Antibody Fv variants against a bacterial antitoxin

Target, a bacterial antitoxin: MREVQASDAKTHLPQLLDDVERGETIVITRHGRAIARLVPEADRRQEEIDAAIEAIKALRTRTGKIAADDLLATRHEGHKY

Starting Fv: VH: EVQLVQSGAEVKKPGSSVKVSCKASGGSFRRDYYSWVRQAPGQGLEWMGGIDLKYDTINYAQKFQGRVTITADESTSTAYMELSSLRSEDTAVYYCARALNLGSGADSWGQGTLVTVSS VL: NFMLTQPHSVSESPGKTVTISCTRSSGSSLSTYYYWYQQRPGSAPTTVIYRSNKRPSGVPDRFSGSIDSSSNSASLTISGLKTEDEADYYCQSYDYSNAVHVFGGGTKLTVL

Computed backbone of the complex, before any changes:
Amino acid sequence: MREVQASDAKTHLPQLLDDVERGETIVITRHGRAIARLVPEADRRQEEIDAAIEAIKALRTRTGKIAADDLLATRHEGHKY
Amino acid sequence: EVQLVQSGAEVKKPGSSVKVSCKASGGSFRRDYYSWVRQAPGQGLEWMGGIDLKYDTINYAQKFQGRVTITADESTSTAYMELSSLRSEDTAVYYCARALNLGSGADSWGQGTLVTVSS
Amino acid sequence: NFMLTQPHSVSESPGKTVTISCTRSSGSSLSTYYYWYQQRPGSAPTTVIYRSNKRPSGVPDRFSGSIDSSSNSASLTISGLKTEDEADYYCQSYDYSNAVHVFGGGTKLTVL
């Protein structure tokens, strides 16, 4: 995972964003300290969907079945590319 | 896979110019970075410059600034490198290379073009 | 500008493991990716490692790359050495501040 200084990230932002769209995560630094990350939006959305699926599975253990097709439809909608 | 085919070997006199071509196939030419790397006999690889076709930017190594011109023709998917005011120390094999962007290293290499500069 | 320093030559026996270093003179080795190229005599370079530790299709899994921030270096490791691995090896990285690519001086690998 690359650690790019903030001033260099400013100058090269379009190329860095292209790399992020290809699935990279980039750490932004100032004076050698990590201050931020550039992360793909698709990875964030998938993590939220996976967490929601696990929470629903936990509810099904206590309260009975929830329609599996609804869970699969939600997961499919989160995957655009 | 991107394939790169370069123009043939050239023999040049000191003070003249040379223009080497690099034809790309199998990729999206407009979205790529094309760089030029030379190698003098018995020496290592030396980066000369490159062109980012997606963002229309060109960068040159300081050593070659003012003598090298890098261009591209999108209609033929061909990158060019022109080196002027040739000297005997410019005798080298000239390679083109393709990368995803100006911050990336090569993922494809041309076969090389020998340029000999002699009397 | 930073420089990339490689040993001039390394040698090792078939079947053994060799590591070729690429030491960065200034700035952090974590700030950019490293690329490794193999060049056999009379041939164009070929890419054996991209983005510091990844192999292109067709490159054997005995080739690997790594970064060591404590020594400010990248390394190419070749295990199970074969005589066909005898070649020159170059590392390369990008200098964001000056917008230039930097090559190491190259390492001649001899397989004895």
């Amino acid at each position: 995972m690359r650690e790019v200084q903030a001033s260099d990230a400013k100058t090269h932002l379009p190329q860095l964003l292209d790399d992020v769209e290809r699935g990279e995560t980039i750490v932004i630094t100032r004076h050698g300290r990590a201050i931020a990350r550039l992360v793909p939006e698709a990875d964030r959305r998938q993590e939220e969907i996976d967490a929601a699926i696990e929470a629903i599975k936990a509810l099904r253990t206590r309260t009975g079945k929830i329609a599996a097709d609804d869970l699969l439809a939600t997961r499919h909608e989160g995957h655009k590319y | 896979e991107v394939q790169l085919v370069q123009s043939g070997a050239e023999v040049k006199k000191p003070g003249s110019s040379v223009k080497v071509s690099c034809k790309a196939s199998g990729g999206s030419f407009r979205r790529d970075y094309y760089s030029w790397v030379r190698q003098a006999p018995g020496q290592g690889l030396e980066w000369m410059g490159g062109i980012d076709l997606k963002y229309d930017t060109i960068n040159y190594a300081q050593k070659f600034q003012g003598r090298v011109t890098i261009t591209a023709d999108e209609s033929t998917s061909t990158a060019y490198m022109e080196l002027s005011s040739l000297r005997s120390e410019d005798t080298a094999v000239y390679y083109c290379a393709r990368a995803l962007n100006l911050g990336s290293g090569a993922d494809s290499w041309g076969q090389g073009t020998l340029v000999t500069v002699s009397s | 500008n930073f420089m990339l320093t490689q040993p001039h030559s390394v040698s090792e026996s078939p079947g053994k493991t060799v590591t070729i270093s690429c030491t960065r003179s200034s700035g952090s080795s974590l700030s950019t990716y490293y690329y490794w190229y193999q060049q056999r005599p009379g041939s164009a370079p070929t890419t054996v490692i991209y983005r510091s530790n990844k192999r292109p299709s067709g490159v054997p899994d005995r080739f690997s790359g790594s970064i060591d921030s404590s020594s400010n270096s990248a390394s190419l490791t070749i295990s199970g050495l074969k005589t066909e691995d005898e070649a020159d090896y170059y590392c390369q990285s990008y200098d964001y501040s000056n917008a230039v690519h930097v090559f190491g001086g190259g390492t001649k690998l001899t397989v004895l």

Binder residues carry H: (heavy chain) or L: (light chain), and target residues have no prefix. Numbering is sequential along each chain, not by an antibody scheme.

The site spans a helical surface (Asp8, His12, Pro14, Gln15, Leu16, Asp18, Asp19 and Arg22), the target's first few residues and Glu24 in a loop. In the starting design, CDR-H2 and CDR-H3 cover the stretch from Pro14 to Arg22. CDR-L3 meets Arg2, Asp8, His12 and Leu16, while CDR-L1 and CDR-L2 between them reach Arg2, Glu3 and Glu24.

All structures and outcomes are computed, not measured, and each change in binding reflects how a structure predictor rates the interface. Every mutant is made from and compared with the baseline, the best design so far.

1. What does L:Y94F, which removes a hydroxyl from CDR-L3, do to binding? Result: It is predicted to be tolerated, and the baseline stays. L:Tyr94 touches and hydrogen-bonds to His12, whereas phenylalanine makes no consistent target contact. L:Tyr96 gains a backbone hydrogen bond to His12, which may compensate.

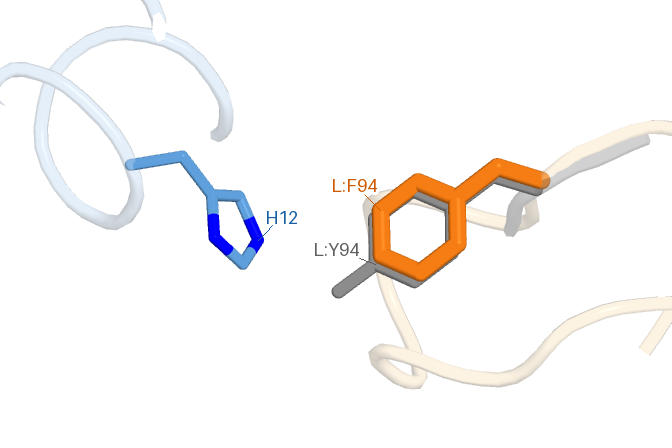
L:Y94F beside His12, with the old side chain gray, the new one orange and target residues blue. Each close-up shows one of several predicted models, with close polar atoms joined by dashes; some don't hold up in repeat predictions, and the text doesn't count them.

2. How does an acid fare in CDR-H3, with H:L100E? Result: Predicted binding is about the same, and the mutation is not kept. Glutamate rests against Arg22 as leucine does, and adds a salt bridge. The cost of stripping water from the charges may cancel that benefit.

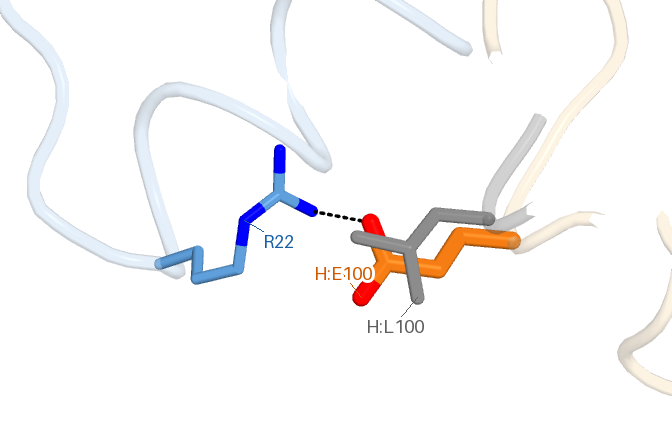
H:L100E with target Arg22.

3. What happens when L:S97D puts a negative charge in CDR-L3? Result: A large predicted loss follows. L:Ser97 hydrogen-bonds to Asp8, so an aspartate here would probably face a like charge. The mutant cannot be placed reliably on the target, which leaves repulsion as an inference.

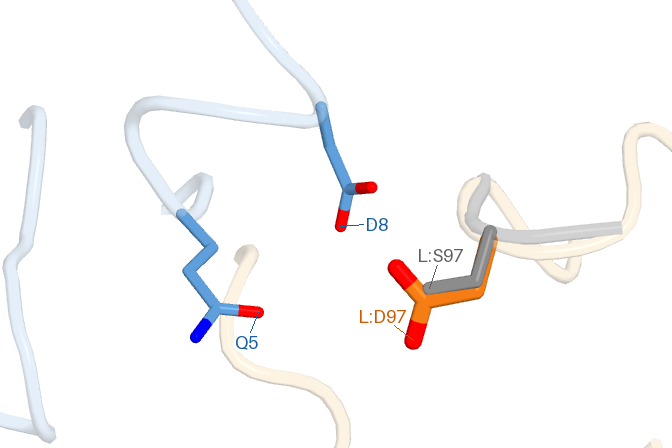
L:S97D laid onto the earlier design's pose, with Gln5 and Asp8.

4. What comes of trading a CDR-L3 ring for a flexible cation in L:Y96K? Result: The mutant is predicted to bind far worse. L:Tyr96 hydrogen-bonds to Arg2 and lies against Asp8, His12 and Leu16. With lysine, no dependable binding arrangement emerges, perhaps because a slender chain cannot cover the same surface.

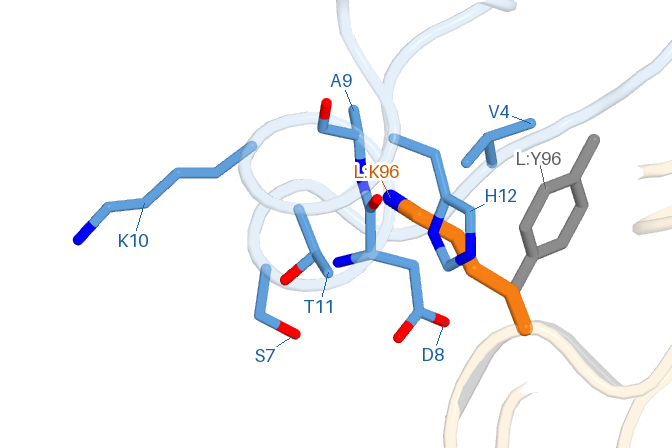
L:Y96K laid onto the earlier design's pose, with target residues including Val4, Asp8 and His12.

5. What is the joint effect of L:Y94F/L:A99T in CDR-L3? Result: The pair gives a predicted gain and becomes the baseline. L:Phe94 loses the hydrogen bond to His12 but stays in contact, and L:Thr99 nestles against the same histidine, which alanine only grazes. Since L:Y94F alone is neutral, the gain probably comes from the larger threonine, alone or in concert with phenylalanine. The L:Tyr96 backbone bond to His12 appears here too.

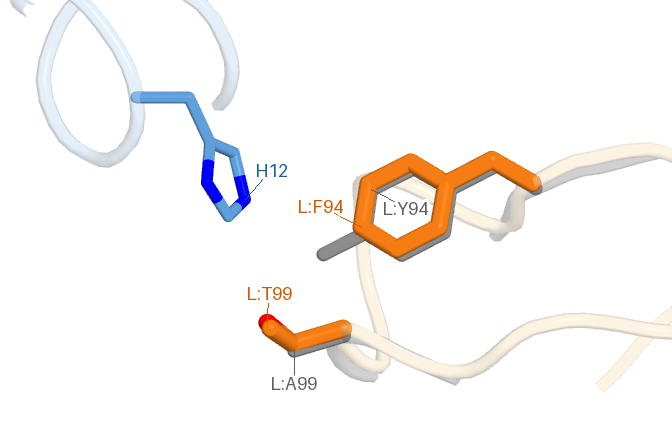
L:Y94F/L:A99T with target His12.

6. How does CDR-H2 respond to H:Y55E? Result: The mutation is predicted to be severely damaging. H:Tyr55 lies across Pro14, Gln15 and Asp18 and hydrogen-bonds to Asp18. The mutant's placement is uncertain, but glutamate would plausibly forfeit the ring's packing and repel that aspartate.

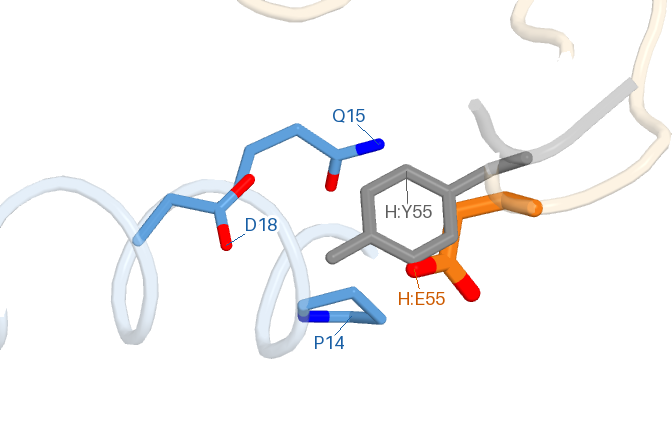
H:Y55E with Pro14, Gln15 and Asp18.

7. Does L:Y34I in CDR-L1 alter binding? Result: No clear change is predicted, and the baseline stands. Neither side chain holds a steady contact with the target. Nearby, the backbone hydrogen bond with Glu3 passes from L:Leu30 to L:Ser31, and L:Tyr96 picks up Val4, apparently an even exchange.

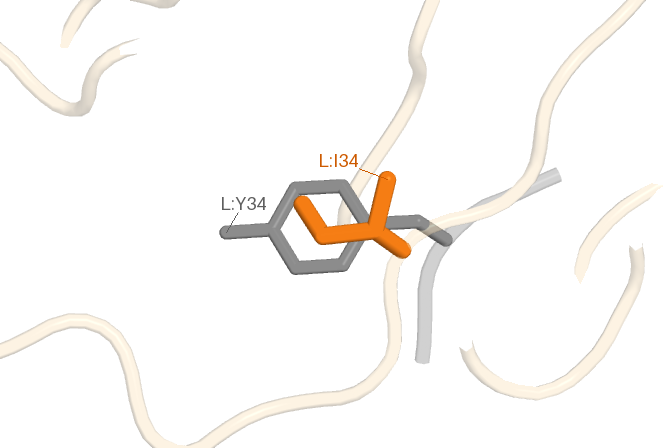
L:Y34I, with no target residue near enough to draw.

8. What does a positive charge do in CDR-H2, with H:Y55R? Result: This mutant is predicted to bind worse. Arginine forms a salt bridge with Asp18, touches Pro14 and hydrogen-bonds to its backbone. However, tyrosine's packing against Gln15 and Asp18 disappears, as does the baseline's hydrogen bond from H:Asp52 to Gln15. A matching charge seems only a partial substitute.

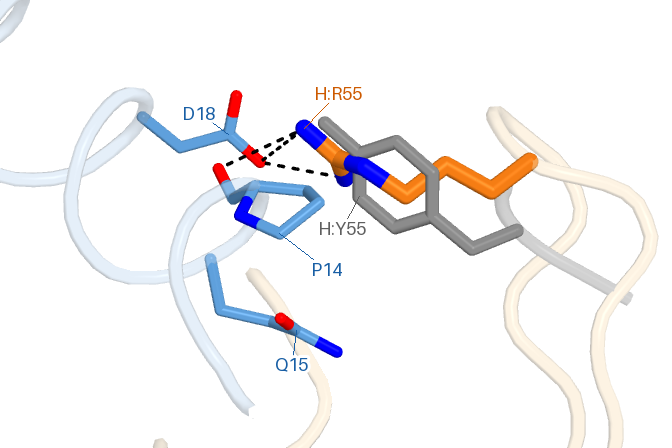
H:Y55R with Pro14, Gln15 and Asp18.

9. What follows from making a CDR-L1 position hydrophobic with L:S29I? Result: The mutation is predicted to be advantageous and joins the baseline. Neither serine nor isoleucine consistently touches the target, so the contacts do not explain the gain. One possibility is that isoleucine steadies the loop beside Glu3.

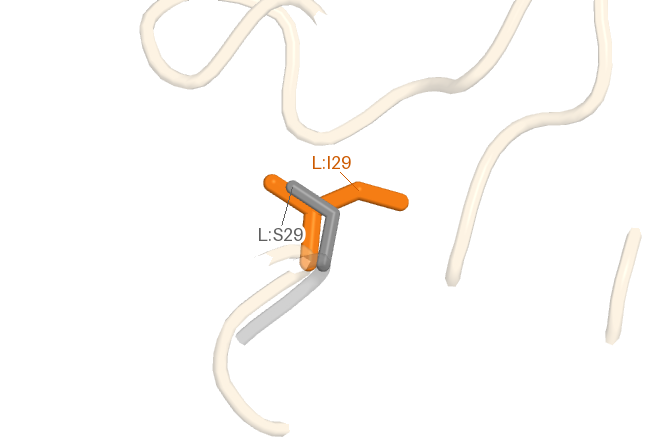
L:S29I, with no target residue near enough to draw.

10. What if H:Y55F keeps the CDR-H2 ring and drops its hydroxyl? Result: The predicted loss is large. Phenylalanine still lies against Pro14 and Gln15 and touches Asp18, but cannot hydrogen-bond to it. That bond therefore appears important, which would also fit the milder loss with arginine.

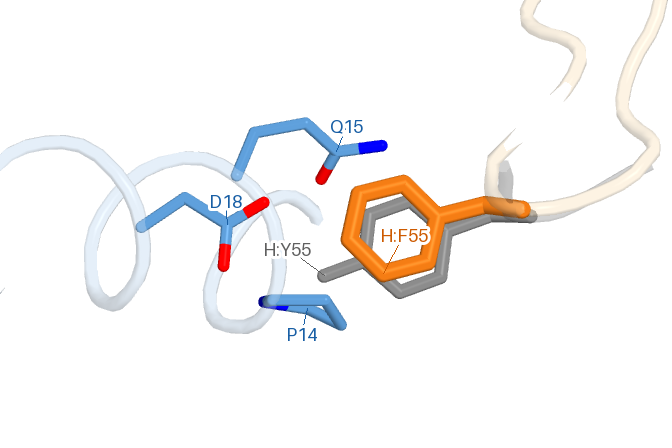
H:Y55F with Pro14, Gln15 and Asp18.

11. How does added bulk in CDR-H3, from H:L100W, play out? Result: The mutant is predicted to bind better and becomes the baseline. Leucine reaches only Arg22, while tryptophan spreads over Asp18, Asp19 and Arg22. H:Leu102 also settles against Gln15, and L:Arg51 against Arg22 despite their like charges. Broader coverage of the helix is the likely benefit.

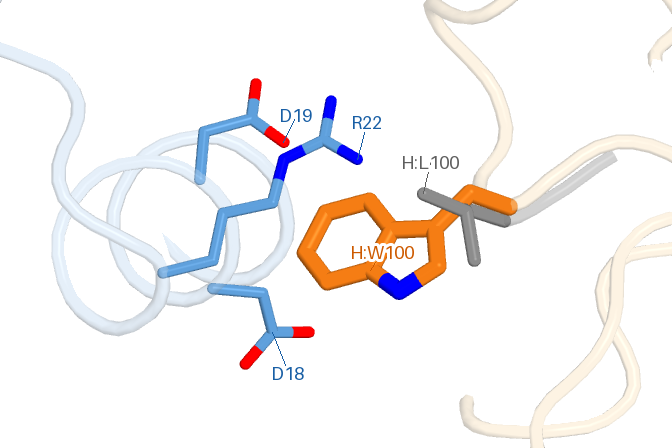
H:L100W with Asp18, Asp19 and Arg22.

12. What does a further CDR-H3 ring do, with H:S104Y? Result: It is predicted to be tolerated, without a gain, and is not carried forward. Serine only brushes Arg22, whereas tyrosine presses against Asp19 and Arg22 and hydrogen-bonds to both and to Glu24. H:Leu102 gains contact with His12, but L:Phe94 loses it and L:Arg51 stops packing against Arg22. These losses may offset the additions.

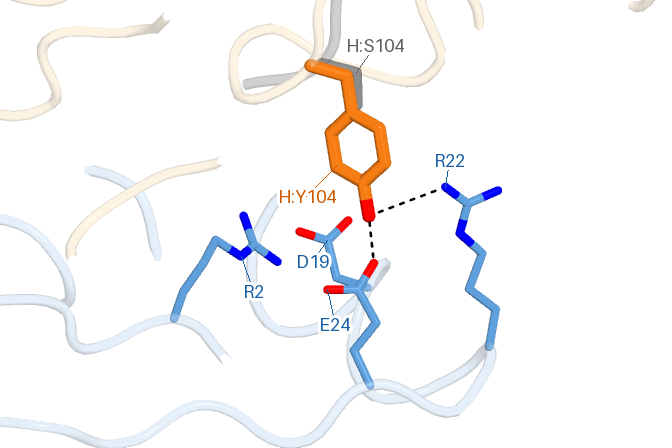
H:S104Y with Arg2, Asp19, Arg22 and Glu24.

13. How does a smaller, more polar ring compare in H:W100H? Result: It brings a predicted loss. Histidine touches and hydrogen-bonds to Arg22 but gives up tryptophan's contact with Asp18 and Asp19. Neighbouring H:Asn101 also loses its bond to the Gln15 backbone. As with leucine and glutamate, engaging Arg22 alone seems worth less than broad coverage.

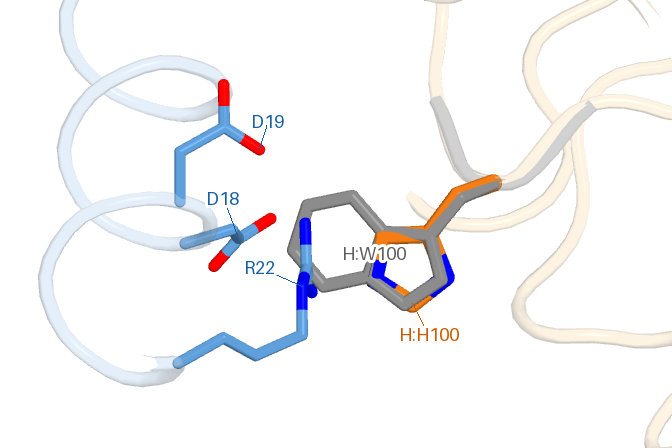
H:W100H with Asp18, Asp19 and Arg22.

14. What is the effect of L:T32D, an acid in CDR-L1? Result: The mutation is predicted to be damaging. Aspartate, like threonine, only skims Arg2, and forms no salt bridge here. Packing is lost between L:Arg51 and Arg22 and between L:Phe94 and His12, so the harm may be indirect.

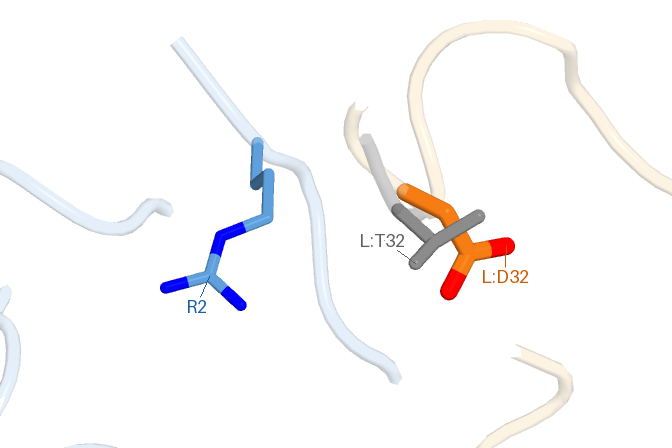
L:T32D with target Arg2.

15. How does L:R51E/L:S97I, in CDR-L2 and CDR-L3, perform? Result: Binding is predicted to be worse. The L:Arg51 salt bridge with Glu24 gives way to two neighbouring acids, and contact with Arg22 goes. Isoleucine cannot reproduce the L:Ser97 hydrogen bond and scarcely reaches Asp8. Either mutation could be responsible, since neither is tested alone.

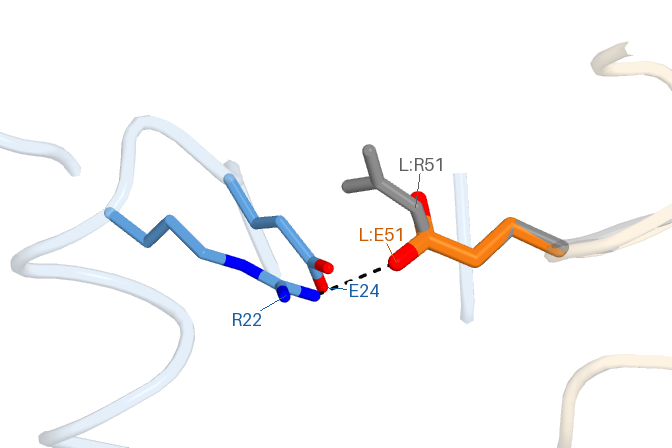
L:R51E with Arg22 and Glu24.

16. What happens when L:F94V shrinks a CDR-L3 side chain? Result: Predicted binding holds level, and the baseline keeps phenylalanine. Valine loses the contact with His12, while H:Leu102 eases off Gln15 and L:Tyr96 off Leu16. With tyrosine, phenylalanine and valine all tolerated, this side chain seems to contribute little.

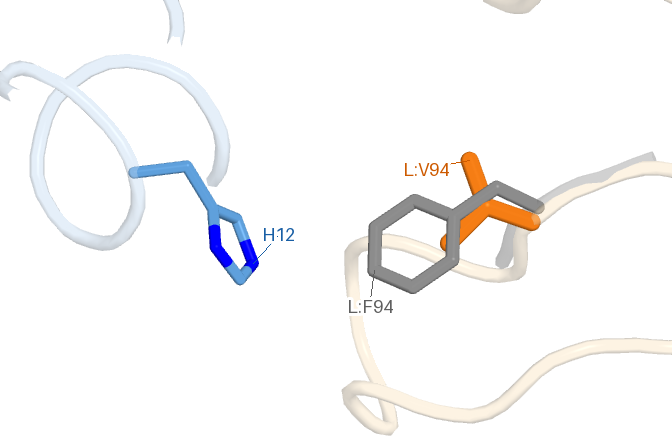
L:F94V with target His12.

17. How does a shorter polar residue serve in CDR-H3, with H:N101S? Result: The outcome is a predicted loss. H:Asn101 hydrogen-bonds to both Asp19 and the Gln15 backbone, whereas serine makes only glancing contact with Asp19. It is probably too short to bridge them.

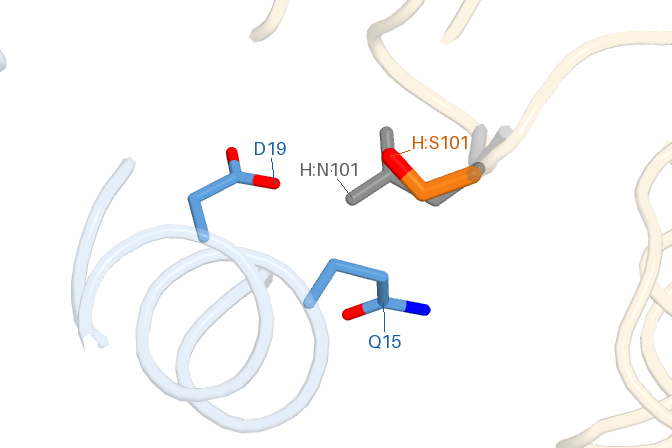
H:N101S with Gln15 and Asp19.

18. What does H:Y55T/L:T32D do across CDR-H2 and CDR-L1? Result: The mutant is predicted to bind far worse. Threonine hardly reaches Pro14 and Gln15 and loses Asp18, and the H:Asp52 bond to Gln15 goes too. L:Asp32 now forms a salt bridge with Arg2, which does not rescue the pair. L:T32D alone costs less, suggesting that removing the tyrosine deepens the loss.

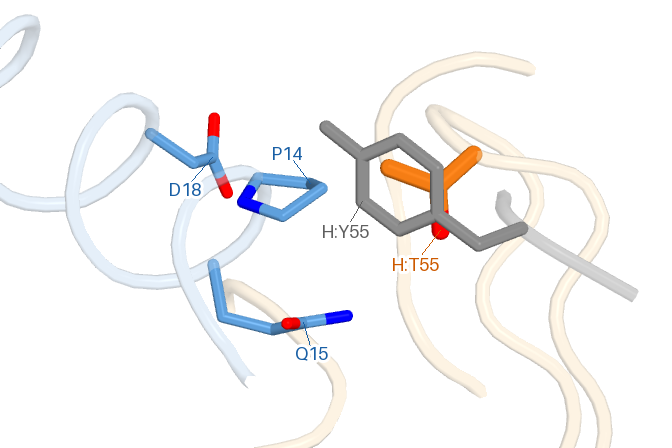
H:Y55T with Pro14, Gln15 and Asp18.

The best design overall is mutant 11, carrying H:L100W/L:S29I/L:Y94F/L:A99T. It is predicted to bind far better than the start, and its modelled interface is moderately confident.

Final Fv: VH: EVQLVQSGAEVKKPGSSVKVSCKASGGSFRRDYYSWVRQAPGQGLEWMGGIDLKYDTINYAQKFQGRVTITADESTSTAYMELSSLRSEDTAVYYCARAWNLGSGADSWGQGTLVTVSS VL: NFMLTQPHSVSESPGKTVTISCTRSSGSILSTYYYWYQQRPGSAPTTVIYRSNKRPSGVPDRFSGSIDSSSNSASLTISGLKTEDEADYYCQSFDYSNTVHVFGGGTKLTVL

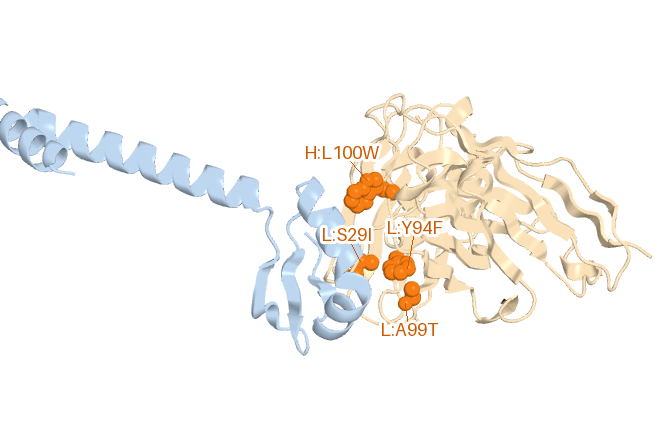
The final complex, with the target pale blue, the binder pale orange and side chains that differ from the start as orange spheres.

On the heavy chain, the predictions favor side chains that cover the helix and bond to its acids. These are H:Tyr55, with both its ring and its hydroxyl at Asp18; a broad aromatic, H:Trp100, across Asp18, Asp19 and Arg22; and the H:Asn101 amide between Gln15 and Asp19.

On the light chain, they favor L:Tyr96 against Asp8, His12 and Leu16, and a small hydrogen-bond donor, L:Ser97, at Asp8. L:Thr99 beside His12 and L:Arg51 opposite Glu24 also look useful, though that evidence comes from double mutants. Hydrophobic L:Ile29 helps without steady target contact, and light-chain positions 34 and 94 leave room for variation.

The predictions disfavor acids facing Asp8, Asp18 or Glu24, aspartate in place of L:Thr32, and trimming the side chains that carry the interface. An added salt bridge or hydrogen bond does not by itself bring a predicted gain, especially when it displaces existing packing.